# Designing a minibinder against an RNA polymerase sigma subunit

The target is RNA polymerase subunit sigma, from Bacillales.

Target sequence: MEIELVYRAYRPLLLSIAYRMLGSVIHAEDVVQDAFVTVQQQGIHKESSSVRNLKAYLCKMVTNRCLDYLKSTRKKRELYVGTWLPEPLVQNYKAARESVSAVEHDPLQTIELEDTISYAFLVMLDRLTPIERAVFILREAFEFDYGDIADFLNKTDVGCRKIYSRLKRKIQDEPEVELTPSVQSEQLTLRFLQATSSGDMEGLLKMLSHDVALYSDGGGKVVAAVKPVTSSQRVLAFIQGLLSKGDGAGIVRLVKVNGQLGFVLSGPSEAFPTVVSLAFRNDCIERIYILRNPDKLQHLNLG

Starting binder: MEEVVKMIFDSSNSANEAAMAFRGIYRSFDKEDQKKLKELMEKDMKKRGLKPHWQKRLKRAIAYYVD

Folding the sequences together gives this model.
């Protein structure tokens, strides 16, 4: 069995698991690379009876390393300045399908936007405990048998079934926001952009749900709201405040953020761009995610 | 190359896994082998009589890459 073929075939799967677990492209890449190095150094690929068994071993290792990472960084997350938001996958909105043979090592190019979850879904996953997150990801996205999930996590089959069933009802049957983009999502995003660009605050207010929340992540390095901004009136005032500070003269670019239409704001007075992603419910904006932390935006390729 | 396609289908638990495995291997091949891989994947999909959601997902993955 050729380890290089296994690496090429399963690296995307392992990265997809790790990215969903960690909300970080860079750390997902580290976990996956370390797992492959471990397999190769210990000769585990020579002892496996099948490609399926080696795949399962790698998935178990990556999952558990992600759990260890989340445990080890819990205090750092508690001390984080302001709201912590996942690292987005950003791609040029009008990029055609591409020849991809030359970009194997770029984390953004390796995790295809069509193979990932929406940004709102990724934010929701971050609210789960690490074990809940692992059970849900492995079952929902990749249809692992409960026996395999239980083996990966040192839990029981029954326990994993109960966790998944509870989460599926809560997340997919009764969601706080639409977790899958619709045709109307693109139209609403474009109207939001038009209203903000033209200063149409009345139009913006009509687009916001009453219980809208705006989350802004500056990482303590860029000015951002320390706490979520809630209610349509307060969110509107926050947006109006940002526009009145003179930063509205910048360049706006349409992008895909985790496969959904979003946009990037950049201007002459800003050292780093701002990425905006929206989530919807009942044809209104229910959540606004503003990513300003430079550590999470270093890999933008806006071309 | 039939062995690679067989491996993708035999080792995958879901259409998502199969699509990801295809993309991982496809990106490592040159243009000639990429074209062969696409053809063999489509042929093997029809031979296996995959369920509609598998066919839809894999056709989307294959169509993402233009020649």
């Amino acid at each position: 069995m050729e380890i290089e073929l296994v690496y090429r075939a399963y690296r995307p799967l392992l990265l997809s698991i790790a990215y969903r677990m960690l909300g970080s492209v860079i750390h997902a890449e580290d976990v996956v690379q370390d797992a492959f190095v471990t397999v190769q150094q210990q000769g585990i690929h020579k002892e496996s009876s099948s490609v399926r068994n080696l795949k399962a071993y790698l998935c178990k290792m990556v999952t558990n390393r992600c759990l260890d990472y989340l445990k080890s960084t819990r205090k750092k997350r508690e001390l984080y300045v302001g709201t912590w938001l996942p690292e987005p996958l950003v791609q040029n909105y009008k990029a055609a399908r591409e020849s991809v043979s030359a970009v194997e090592h770029d984390p953004l190019q390796t995790i295809e936007l069509e193979d990932t979850i929406s940004y709102a879904f990724l934010v929701m996953l971050d609210r789960l405990t690490p074990i809940e997150r692992a059970v849900f990801i492995l079952r929902e996205a990749f249809e692992f048998d409960y026996g395999d999930i239980a083996d990966f996590l040192n839990k029981t089959d029954v326990g994993c079934r109960k966790i998944y069933s509870r989460l599926k009802r809560k997340i997919q049957d009764e969601p706080e926001v639409e977790l899958t983009p619709s045709v109307q999502s693109e139209q609403l995003t474009l109207r939001f952009l038009q209203a903000t660009s033209s200063g149409d605050m009345e139009g913006l207010l009509k687009m916001l749900s009453h219980d809208v929340a705006l989350y802004s992540d500056g990482g303590g390095k860029v000015v951002a709201a320390v706490k979520p901004v809630t209610s349509s009136q307060r969110v509107l005032a926050f947006i109006q405040g940002l526009l009145s500070k003179g930063d509205g003269a910048g360049i706006v670019r349409l992008v895909k953020v985790n496969g959904q239409l979003g946009f990037v704001l950049s201007g002459p007075s800003e050292a780093f761009p701002t990425v905006v992603s929206l989530a919807f419910r009942n044809d209104c904006i229910e959540r606004i995610y503003i990513l300003r932390n430079p550590d999470k935006l270093q890999h933008l390729n806006l071309g | 190359m039939e062995e690679v396609v067989k491996m993708i289908f035999d080792s995958s638990n879901s259409a998502n896994e199969a699509a990801m495995a295809f993309r991982g291997i496809y990106r490592s091949f040159d243009k000639e082998d990429q074209k062969k891989l696409k053809e063999l994947m489509e042929k093997d999909m029809k031979k296996r009589g995959l369920k509609p959601h598998w066919q839809k997902r894999l056709k989307r993955a294959i169509a993402y890459y233009v020649d």

All structures and effects on binding described here come from computation, and none is measured experimentally.

1. What happens when the binder's Ser11 changes to Asn in helix 1, and Ile25 to Val in helix 2? The variant ranks higher than the starting design and becomes the parent. Residue 11 gives up its hydrogen bond to target Tyr10 but gains packing against Val51, while keeping its contact with Arg52 and backbone hydrogen bond to Lys55. Val25, though smaller, still rests on target Leu5 and Ala9. Either change could account for the gain.

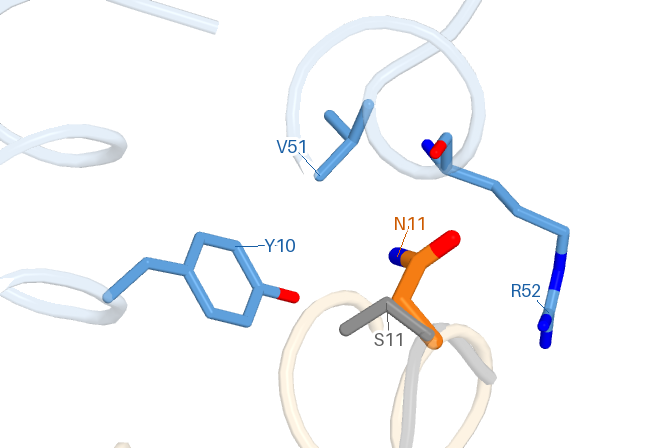
Binder Ser11 to Asn near target Tyr10, Val51 and Arg52, with the old side chain gray, the new one orange and target residues blue. These views use one predicted model apiece and draw its polar contacts as dashes; the discussion ignores those that don't recur across predictions.

2. How does helix 2 respond to Gly24 to Asn and Ser28 to Thr? Predicted binding is greatly reduced. In the parent, Gly24 just grazes target Arg8 and Pro12, and Ser28 lies against Arg8. The variant has no reliable placement on the target. Both changes add bulk, so crowding is plausible.

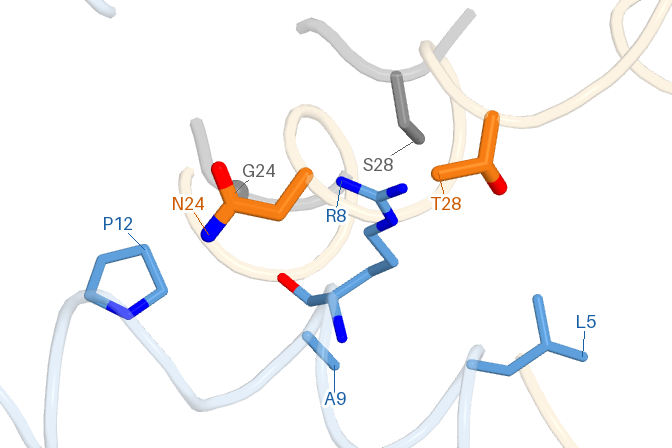
Gly24 to Asn and Ser28 to Thr, with target Leu5, Arg8, Ala9 and Pro12.

3. What about aromatic rings on that helix, with Ala21 to Tyr and Val25 to Trp? This variant ranks far lower. The small residues pack against target Ala9, whereas Tyr21 only brushes Ala9, Tyr10, Leu13 and Lys55, and Trp25 finds no lasting partner. The binder shifts, and its Met7 and Asn11 lose packing too. The rings probably cannot fit where the two proteins lie so close.

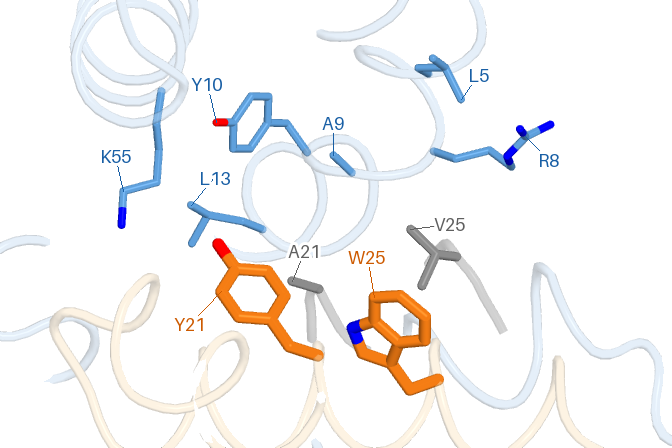
Ala21 to Tyr and Val25 to Trp, with target Leu5, Arg8, Ala9, Tyr10, Leu13 and Lys55.

4. Suppose Ser14 changes to His in the loop, with Val25 to Tyr and Arg27 to Tyr in helix 2? The combination is expected to reduce affinity sharply. In the parent, Ser14 touches target Glu143, Val25 meets Leu5 and Ala9, and Arg27 packs against Pro107 and hydrogen bonds to its backbone. The variant's binding position is too uncertain to interpret, although a ring at position 25 again accompanies a large loss.

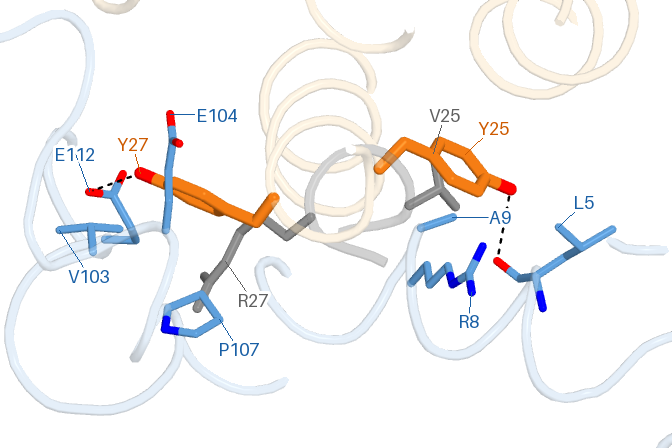
Arg27 to Tyr and Val25 to Tyr, with target residues including Leu5, Ala9 and Pro107.

5. What follows from Asn11 to Asp, Ser14 to Asn and, in the loop after helix 2, Phe29 to Leu? Predicted binding is improved, and all three carry forward. Asn14 adds a hydrogen bond to target Glu143, a good match of amide donor and carboxylate. Asp11 loses Val51 but stays beside Arg52 and Lys55, whose positive charges may suit it. Leu29, like Phe, scarcely reaches target Leu5. Binder Asn13 also gains a hydrogen bond to the backbone of Phe142, while Asp10 loses one to Arg52. Better polar pairing is a reasonable explanation, but no change is isolated.

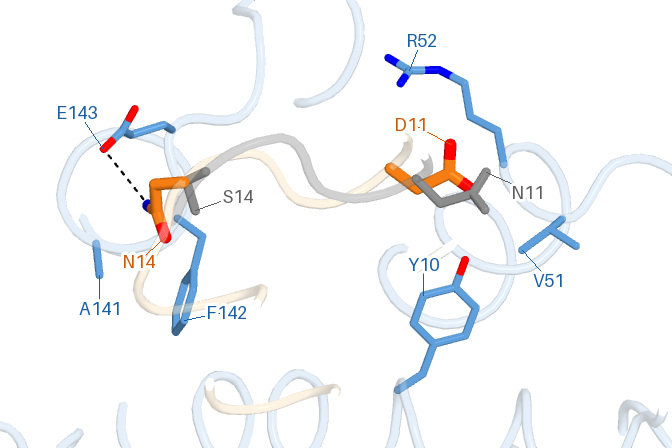
Asn11 to Asp and Ser14 to Asn, with target residues including Tyr10, Arg52 and Glu143.

6. How do Val4 to Trp in helix 1 and Ser28 to Tyr in helix 2 fare? They rank lower than the parent. The rings reach only the partners their predecessors have, target Met1 and Leu5 for position 4 and Arg8 for position 28. Binder Met20 gains packing on Phe142, but Ala21 loses Ala9, and Glu3 loses a hydrogen bond to the backbone of Met1. The bulk seems to disturb the fit.

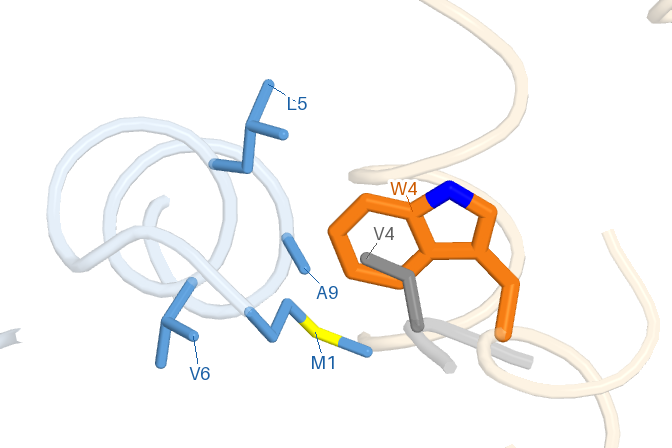
Val4 to Trp, with target Met1, Leu5, Val6 and Ala9.

7. What if Asn14 changes to Asp and Arg23 to Leu, along with Arg60 to Tyr in helix 4? Predicted binding is steeply reduced. Asp14 replaces the hydrogen bond to target Glu143 with a close approach of like charges. Leu23 trades a salt bridge to Glu112 for packing on Leu108 and Ile111. Tyr60 cannot keep the salt bridge to Glu114, and binder Arg57 loses its own. Every change makes the binder more negative opposite acidic residues, which likely explains the loss.

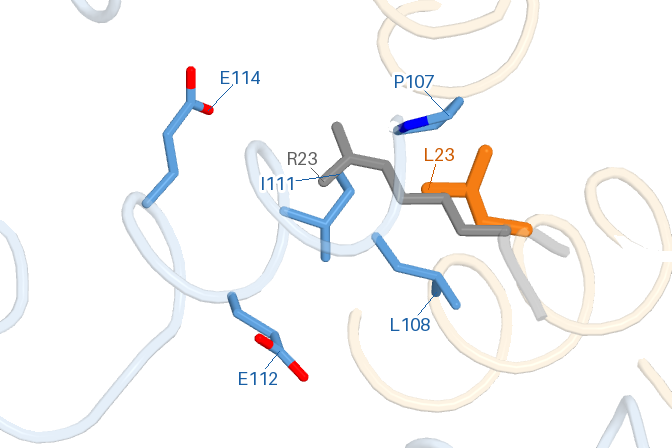
Arg23 to Leu, with target Pro107, Leu108, Ile111, Glu112 and Glu114.

8. What do Met7 to Thr in helix 1 and Arg23 to Tyr do together? The variant ranks much lower. Met7 normally reaches target Val6, Tyr10 and Val51, while Arg23 pairs with Glu112. No dependable arrangement of the complex emerges. Thr lacks methionine's reach and Tyr lacks arginine's charge, so either could be responsible.

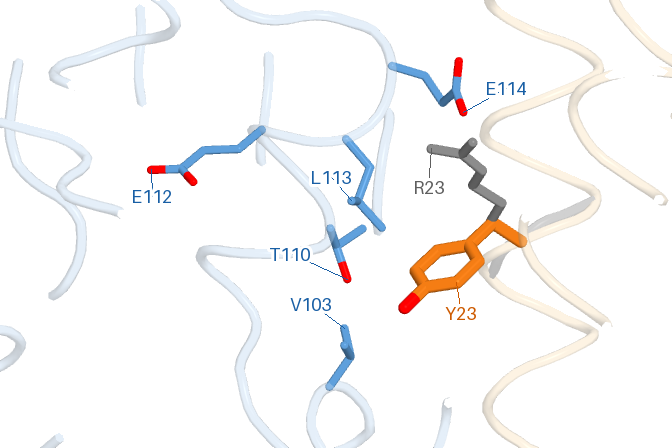
Arg23 to Tyr, with target residues including Glu112 and Glu114.

9. And Gly24 to Thr alone? It is expected to reduce affinity greatly, and the binder can no longer be placed with confidence. Glycine makes only glancing contact with target Arg8 and Pro12, yet replacing it is enough to cause the loss. Together with the Asn24 variant, this suggests there is little room for a side chain here.

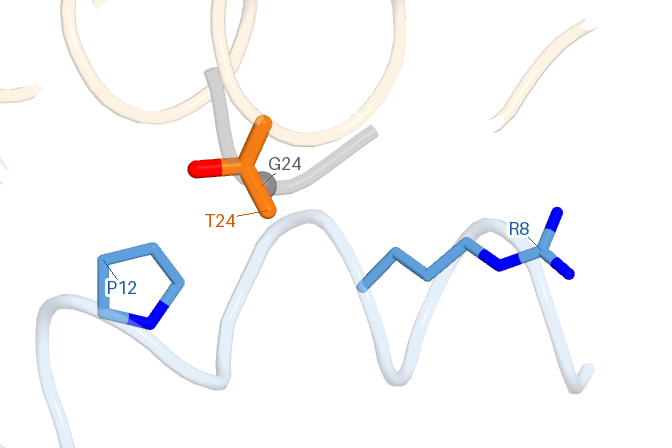
Gly24 to Thr, with target Arg8 and Pro12.

10. Does Ser12 to Ala, just after helix 1, make a difference? Predicted binding is essentially unchanged, and the parent stays. Both residues merely skim target Lys55, so the hydroxyl appears dispensable. Binder Asp11 gains a hydrogen bond to Tyr10 while Arg57 and Arg60 lose their salt bridges to Glu114, a caution against treating those bridges as essential.

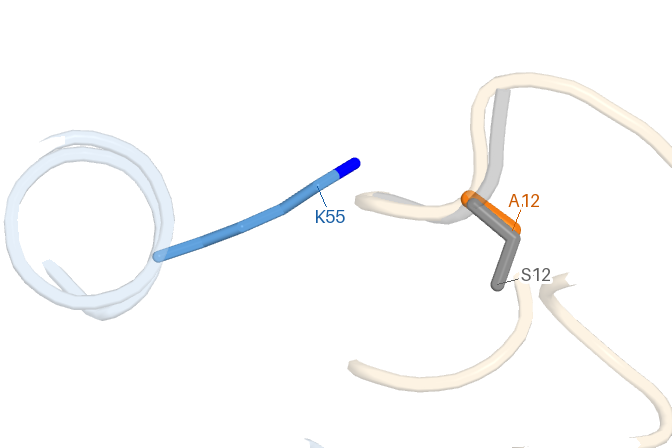
Ser12 to Ala, with target Lys55.

11. What comes of Asp44 to Glu in helix 3? The variant ranks higher and becomes the parent. Neither residue has a stable contact with the target, although binder Asp11 gains a hydrogen bond to target Tyr10. Glutamate generally suits helices better than aspartate, so the effect may be indirect; the contacts alone do not explain it.

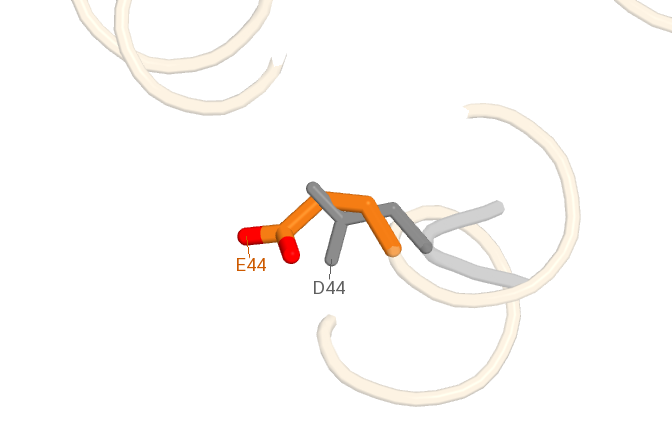
Asp44 to Glu, with no target residue close enough to be drawn.

12. How does Ser12 to Ala behave alongside Glu42 to Leu in helix 3? The pair ranks about level with the parent and is not kept. Position 12 still only grazes target Lys55, and position 42 stays off the interface, charged or not.

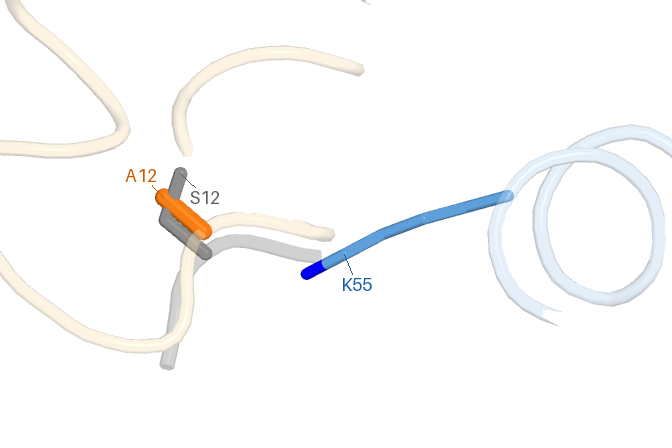
Ser12 to Ala in this variant, with target Lys55.

13. What if Glu42 to Leu comes with Val66 to Pro, near the binder's C terminus? Predicted binding is again about the same, so the parent remains. Neither position engages the target consistently, before or after. Proline probably does little harm because it falls beyond helix 4.

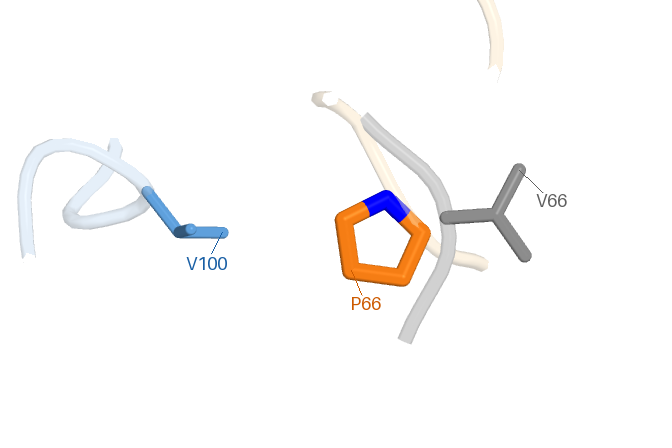
Val66 to Pro, with target Val100.

14. What is the effect of Glu17 to Ser and Arg23 to Gln in helix 2, with Tyr65 to Glu in helix 4? These changes are expected to reduce affinity substantially. Ser17 loses both the salt bridge to target Lys55 and the packing on Leu13, and only brushes Phe142. Gln23 leaves Glu112 and barely meets Ile111. Position 65 has no persistent contact either way, making the helix 2 changes the likelier causes.

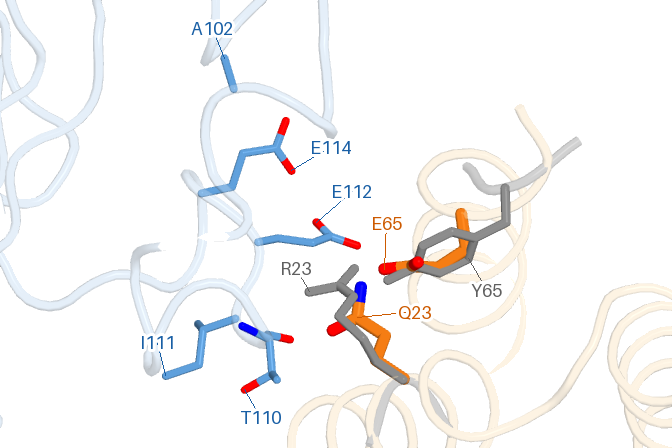
Arg23 to Gln and Tyr65 to Glu, with target residues including Ile111, Glu112 and Glu114.

15. Where do Val4 to Asn and Arg23 to Trp lead? The variant ranks far below the parent. Val4 packs against target Met1 and Leu5, and Arg23 against Glu112, but the variant has no trustworthy bound position. A polar amide at a hydrophobic patch and an uncharged ring at an acidic one may both be poor matches.

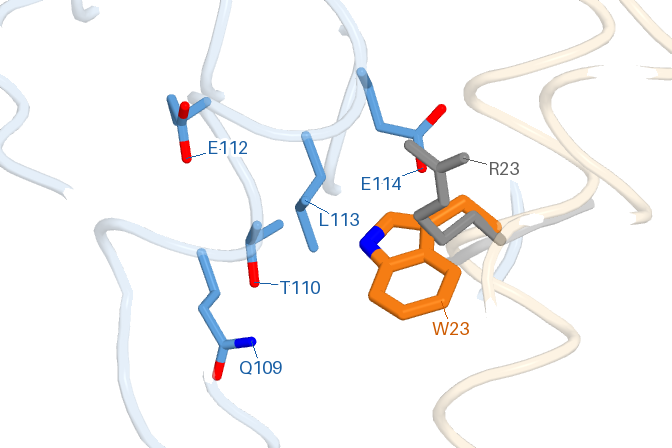
Arg23 to Trp, with target residues including Glu112 and Glu114.

The best design is variant 11, which ranks far higher than the start and has a confidently predicted interface. It carries Ser11 to Asp, Ser14 to Asn, Ile25 to Val, Phe29 to Leu and Asp44 to Glu.

Final binder: MEEVVKMIFDDSNNANEAAMAFRGVYRSLDKEDQKKLKELMEKEMKKRGLKPHWQKRLKRAIAYYVD

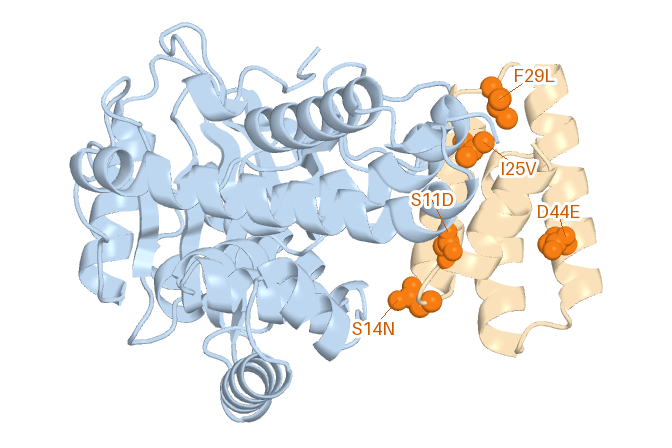
The final complex, with the target pale blue, the binder pale orange and side chains that differ from the start as orange spheres.

For this target, the predictions favor hydrophobic residues of moderate size along its N-terminal helix: binder Val4 against Met1 and Leu5, Met7 against Val6 and Tyr10, and Met20 against Pro12. Facing target Arg8, Ala9 and Pro12, they favor the compact Ala21, Gly24, Val25 and Ser28.

Around that core, they favor complementary polar groups: binder Asp11 and Glu17 near target Tyr10 and Lys55, Asn13 and Asn14 at Phe142 and Glu143, and Arg23, Arg27 and Arg57 toward Glu112 and Glu114. Away from the interface, Glu is preferred to Asp at position 44, while positions 12, 42 and 66 tolerate the changes tried.

The predictions argue against adding a side chain at position 24. They also disfavor rings at 4, 21, 25 and 28, an acid facing target Glu143, and the removal of Arg23 or Glu17, although these warnings all come from combined changes.